Interviewer: The site on this cupin domain-containing protein is mostly loops, mixing exposed backbone, greasy side chains and charges. How does a helical minibinder of 92 residues satisfy all three?

The target sequence is MTLSDLSTEQVKKEIPEVEEKVKICRLSDSVPDVQPGSRANTKLVGPDISKETEIVYQRFAPNHMGVYHMHRHAENIWLVIQGELEAIIGGVRYFVREGEMIFMPSGVPHATGNRGEVDMLAVEIYAPPTEHFEPRDAYPAELPEHIEDAPRT

The starting binder is SERSIEEITREILEKAEKAIHKVFQRMHYGDSGDDPSDNDDDDEEIEKMIEEAEKLVRKAIKKLSANGSKNEDLKRRVRYLRRFLEQLKAAA

Designer: We can compare each variant with the baseline, the best design so far. Every structure and binding effect here is computed, not measured.

Interviewer: The first step pairs H28E with F84A. In binder helix 1, H28 rests on target H69; in helix 3, F84 lies against target T2, L3 and P140 through E142. What does this do to binding?

Designer: It weakens predicted binding. E28 only grazes target R39 and V67, and A84 keeps just L3. Lost packing is the likely cause, though either replacement could be responsible.

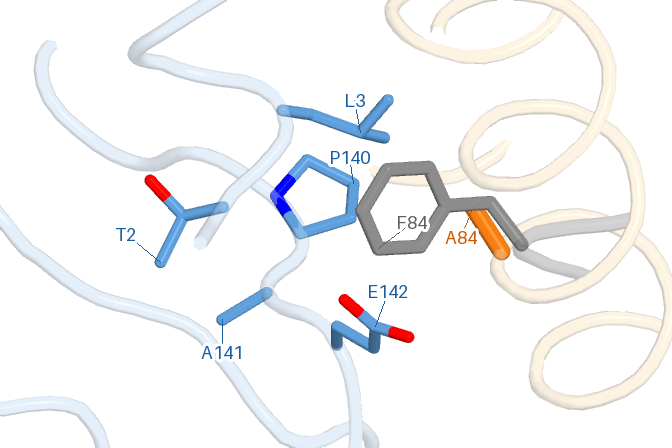
F84A beside target T2, L3 and P140 through E142, with the old side chain gray, the new one orange and target residues blue. Throughout, dashed lines are the polar contacts of just the one model drawn; the description keeps to bonds found in a majority of the models.

Interviewer: A90Q changes a helix 3 residue with no lasting target contact. How does the variant compare?

Designer: It is predicted to bind much as the baseline does. Glutamine makes no steady contact either, which probably explains the indifference.

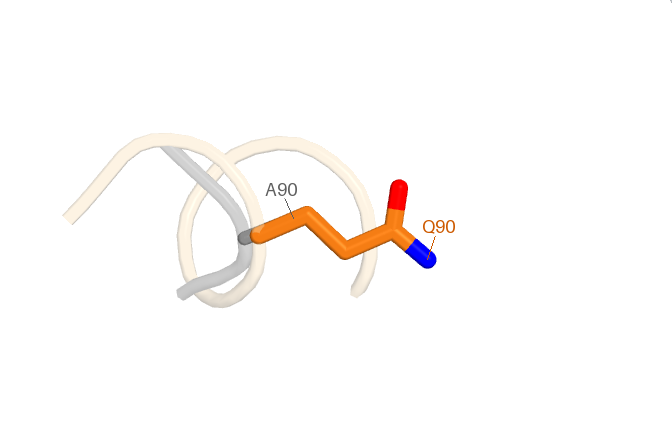
A90Q, with no target residue near enough to draw.

Interviewer: Take Y29D, Y80L and A91G. Binder Y29 touches target T130, R136 and A138 and hydrogen bonds to the D137 backbone. Y80 meets target M1, L6 and E142, while A91 skims M65 and V67. Do they help, hurt or neither?

Designer: They hurt in the prediction, and no reliable pose emerges. Removing two aromatic rings may cost too much surface, but I cannot separate the replacements.

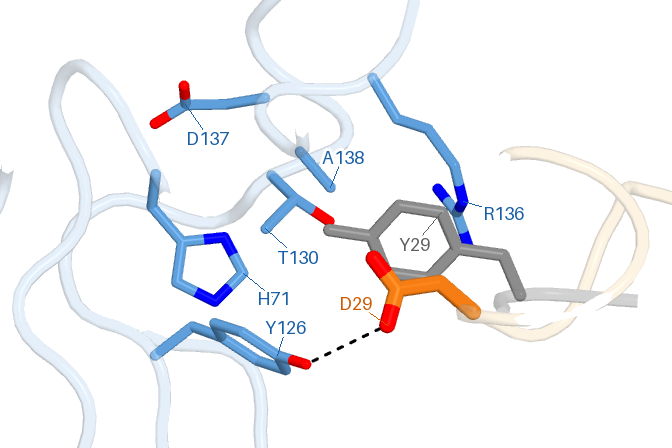
Y29D with target H71, Y126, T130 and R136 through A138.

Interviewer: G33A sits in a binder loop, without steady target contact. Gain, loss or wash?

Designer: A predicted wash. Alanine also stays unengaged, and the loop seems to accommodate its methyl group.

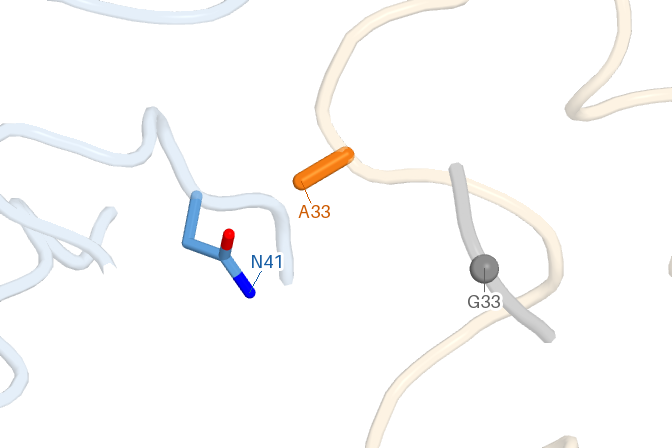
G33A near target N41, with the old binder laid onto the new pose.

Interviewer: Now F24L and L88G. Binder F24 lies on target V67, H69 and A138 through P140, and L88 on V67. I claim binding stays about equal. True or false?

Designer: True, as modelled. L24 keeps those partners except V67, which G88 hardly reaches, but binder M27 now leans on it. Leucine apparently supplies enough nonpolar surface at 24.

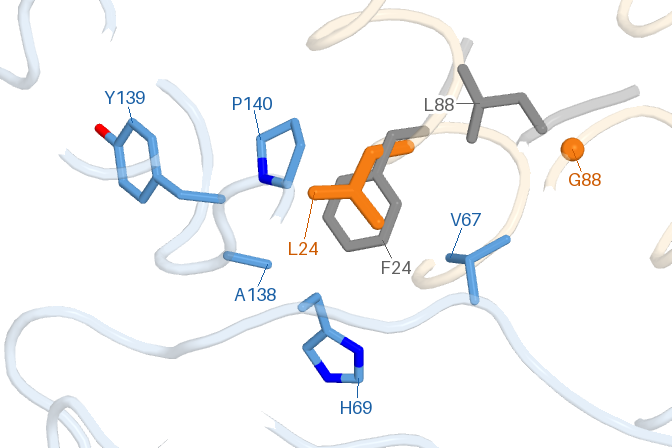
F24L and L88G with target V67, H69 and A138 through P140.

Interviewer: Binder I20 just brushes target L3, and F84 still covers T2, L3 and P140 through E142. Is the variant with I20Y and F84E worse?

Designer: Yes, it is predicted to be worse, with no trustworthy pose. Glutamate would bring negative charge to a largely nonpolar patch beside target E142, though the bulky tyrosine could also interfere.

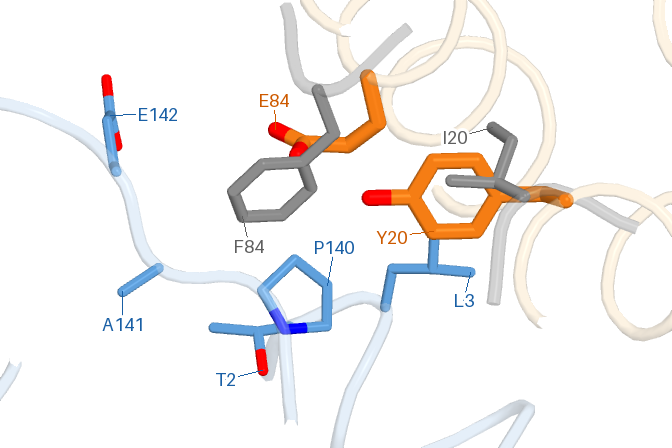
F84E and I20Y with target T2, L3 and P140 through E142.

Interviewer: Binder H28 rests on target H69. What does H28I alone do?

Designer: It strengthens predicted binding and becomes the baseline. I28 keeps H69, while neighbouring binder Y29 gains packing on target Y126, a hydrogen bond to H71 and another from its own backbone to N41. Binder H21 and Q25 lose their bonds to the target A138 backbone. A branched, nonpolar side chain may seat this end of the helix better.

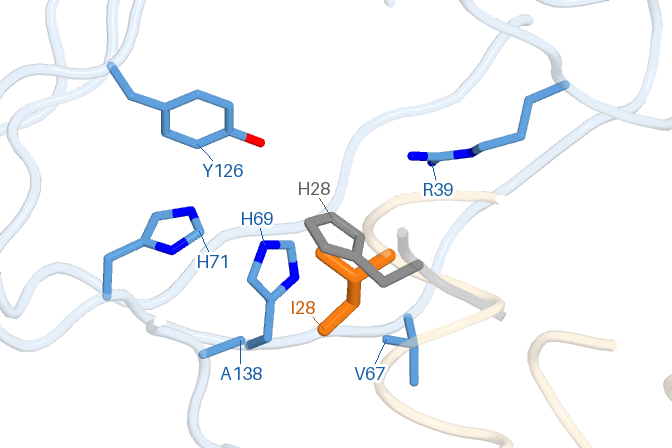
H28I among target R39, V67, H69, H71, Y126 and A138.

Interviewer: Next come P36K, L88A and A90Q. Binder loop residue P36 and A90 have no steady partners, and L88 touches target V67. How does this compare with the new baseline?

Designer: It is predicted to bind more tightly, so all three are carried forward. K36 and Q90 make no lasting contact, and A88 scarcely meets V67. Binder H21 and Q25 regain the target A138 backbone, while F24 loses target H69, A138 and Y139. The effect looks indirect, and the contacts do not reveal which replacement matters.

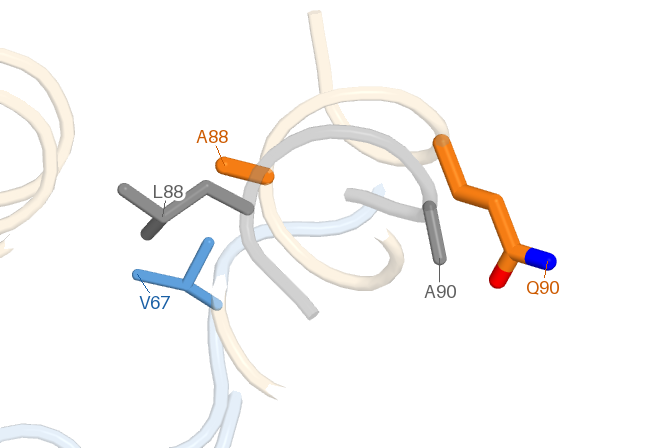
L88A and A90Q with target V67.

Interviewer: Binder Q25 hydrogen bonds to the backbone of target R136 and A138. Y80 now touches target M1, D5 and E142, with a hydrogen bond to D5. How do you rate Q25L with Y80F?

Designer: They hurt predicted binding badly. L25 merely rests on R136, and F80 moves to target P140 through E142, while binder F84 loses A141 and E142. Neither new side chain can hydrogen bond, which plausibly contributes.

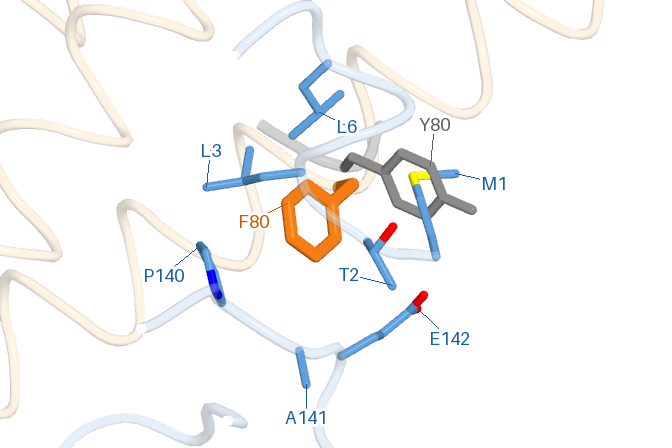
Y80F with target M1, T2, L3, L6 and P140 through E142.

Interviewer: Try Q25I, A88G and A91G. Binder Q25 holds that same backbone, A88 grazes target V67, and A91 sits against G66. Gain, loss or wash?

Designer: A large predicted loss, and the pose shifts. I25 touches target R136 and A138 without hydrogen bonding, and neither glycine keeps a steady contact. Losing the amide again looks costly, but glycines may also loosen helix 3.

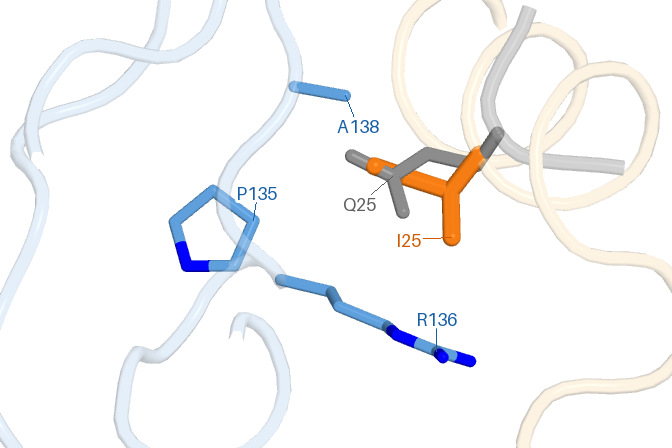
Q25I with target P135, R136 and A138.

Interviewer: Consider M27H, I28S and D43E. Binder M27 touches target V67, I28 covers V67 and H69, and D43 in helix 2 hydrogen bonds to target S38. Is it true that binding stays about equal?

Designer: False; it is predicted to be far worse, with no dependable pose. Small, polar serine may undo what isoleucine provides, although the other replacements could share the blame.

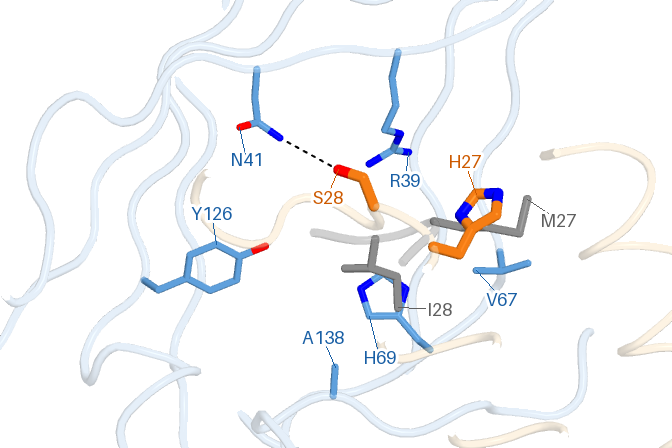
I28S and M27H with target R39, N41, V67, H69, Y126 and A138.

Interviewer: Binder H21 lies against target T8, P135 and Y139, hydrogen bonding to T8 and the A138 backbone. D40, in helix 2, brushes target Q35. Is the variant with H21L and D40W worse?

Designer: No, the predictions are comparable, and the baseline stays. L21 keeps the packing without the hydrogen bonds, W40 meets target S38, and the binder backbone at 26 through 28 bonds to target R39. Those gains may offset the losses.

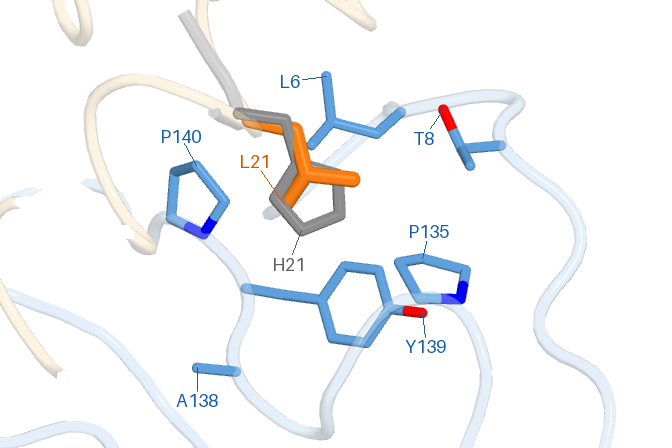
H21L with target L6, T8, P135 and A138 through P140.

Interviewer: Binder M27 leans on target V67. What does M27E do by itself?

Designer: Nothing notable; predicted binding holds steady, so it is not adopted here. E27 forms a salt bridge with target R39 and hydrogen bonds to H64 and the V67 backbone, while binder Q87 loses packing on V67 and Y68. The cost of stripping water from a carboxylate may cancel the new bonds.

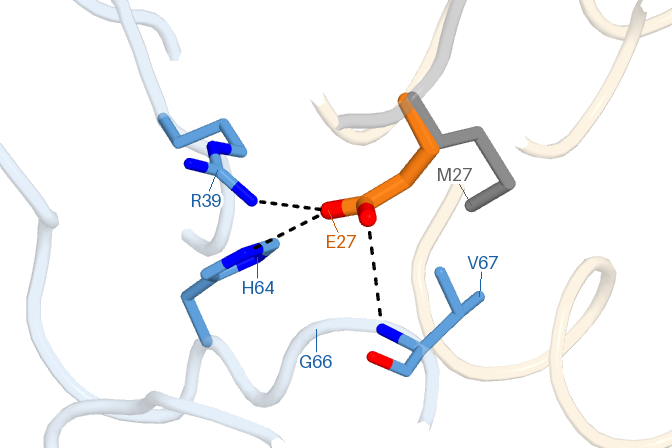
M27E with target R39, H64, G66 and V67.

Interviewer: Binder Y29 touches target T130, R136 and A138, bonds to the D137 backbone, and reaches N41 through its own backbone. G30, in the following loop, has no steady partner. How does Y29W with G30H compare?

Designer: It is predicted to bind more weakly. W29 adds packing on target H71 and Y126 but loses both hydrogen bonds, and H30 finds no partner. The larger ring may fit awkwardly, or the turn may need glycine's flexibility.

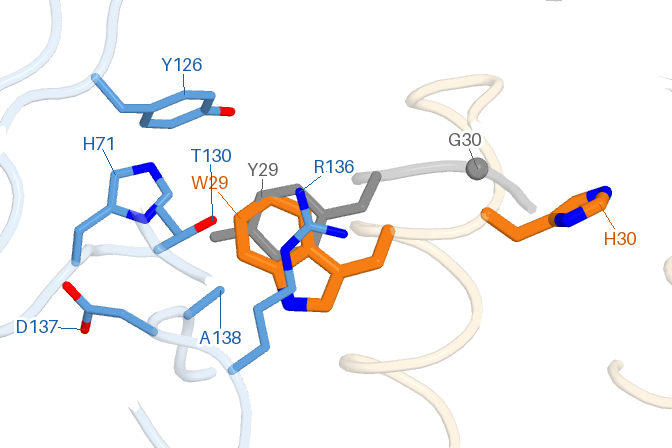
Y29W and G30H with target H71, Y126, T130 and R136 through A138.

Interviewer: Binder F24 now sits on target V67 and P140. Does F24D help or hurt, or is it neutral?

Designer: It hurts greatly in the model. D24 touches target Y139 and P140 and bonds to the Y139 backbone, but loses V67, and binder F84 slips off target A141 and E142. Since leucine is tolerated in an earlier pair, I infer that this spot needs nonpolar bulk and suits a charge poorly.

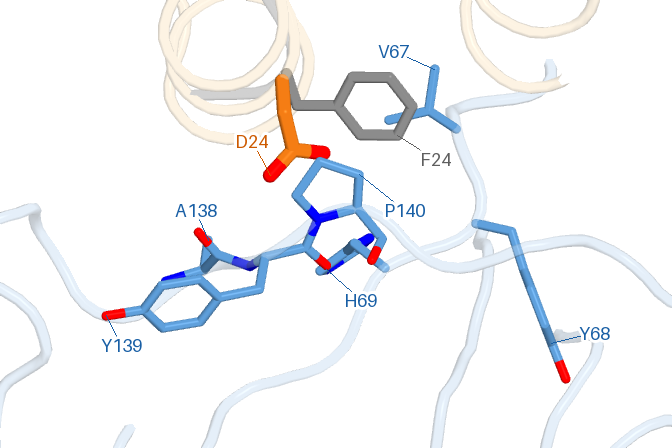
F24D with target V67 through H69 and A138 through P140.

Interviewer: Binder Y29 still has its packing and its bonds to target N41 and D137. Is Y29H a gain, loss or wash?

Designer: A predicted loss. H29 keeps all those contacts and adds target Y126, so its own contacts do not explain the result. Binder Q25 does lose its bond to target A138. With aspartate and tryptophan variants also trailing, tyrosine's particular size and shape may matter.

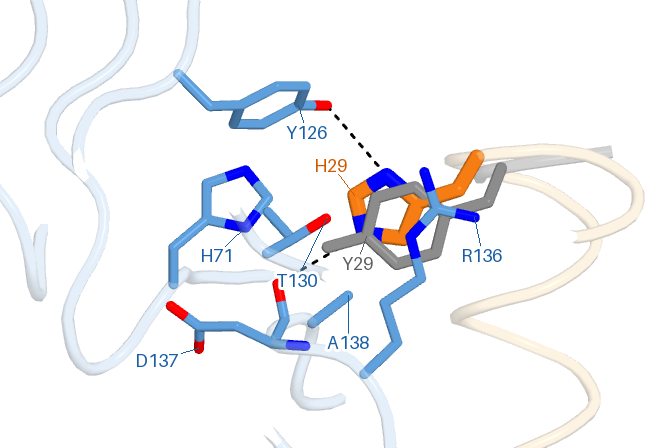
Y29H with target H71, Y126, T130 and R136 through A138.

Interviewer: Now combine M27E with Y80R. Binder M27 touches target V67, and Y80 meets M1, D5 and E142. I claim this binds about as the baseline does. True?

Designer: False; it is predicted to bind better, and both replacements are kept. E27 again engages target R39, H64 and V67, while R80 rests on E142 alone. Because M27E by itself is neutral, Y80R appears to make the difference, alone or in partnership. Positive charge near acidic E142 is a plausible reason, although R80 shows no salt bridge.

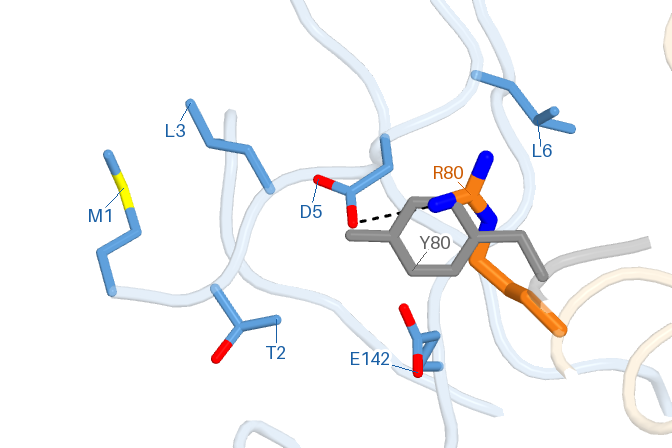
Y80R with target M1, T2, L3, D5, L6 and E142.

Interviewer: Which design is best overall?

Designer: That one, carrying M27E, H28I, P36K, Y80R, L88A and A90Q. It has a confidently modelled interface and is predicted to bind far better than the start.

Its sequence is SERSIEEITREILEKAEKAIHKVFQREIYGDSGDDKSDNDDDDEEIEKMIEEAEKLVRKAIKKLSANGSKNEDLKRRVRRLRRFLEQAKQAA

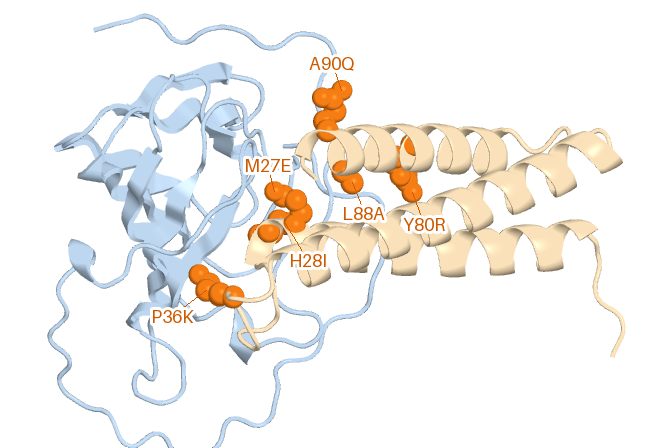
The final complex, target pale blue and binder pale orange, with side chains that differ from the start as orange spheres.

Interviewer: What does this target want from a binder?

Designer: The predictions favor an interface carried by helices 1 and 3. In helix 1, that means nonpolar bulk at 24 against target V67 and P140, isoleucine at 28 against V67 and H69, and tyrosine at 29 beside T130 and R136 through A138. Glutamine at 25 appears valuable for bonding to exposed target backbone, though its replacements never come alone. Position 21 accepts histidine or, in one pairing, leucine, and 27 takes methionine or glutamate.

In helix 3, they favor keeping phenylalanine at 84 over target P140 through E142, with arginine at 80 near E142, where binder R83 already forms a salt bridge. Position 88 can be small. Avoid aspartate at 24 and histidine at 29, and be wary of nonpolar side chains at 25 and of small or acidic ones at 28 and 84.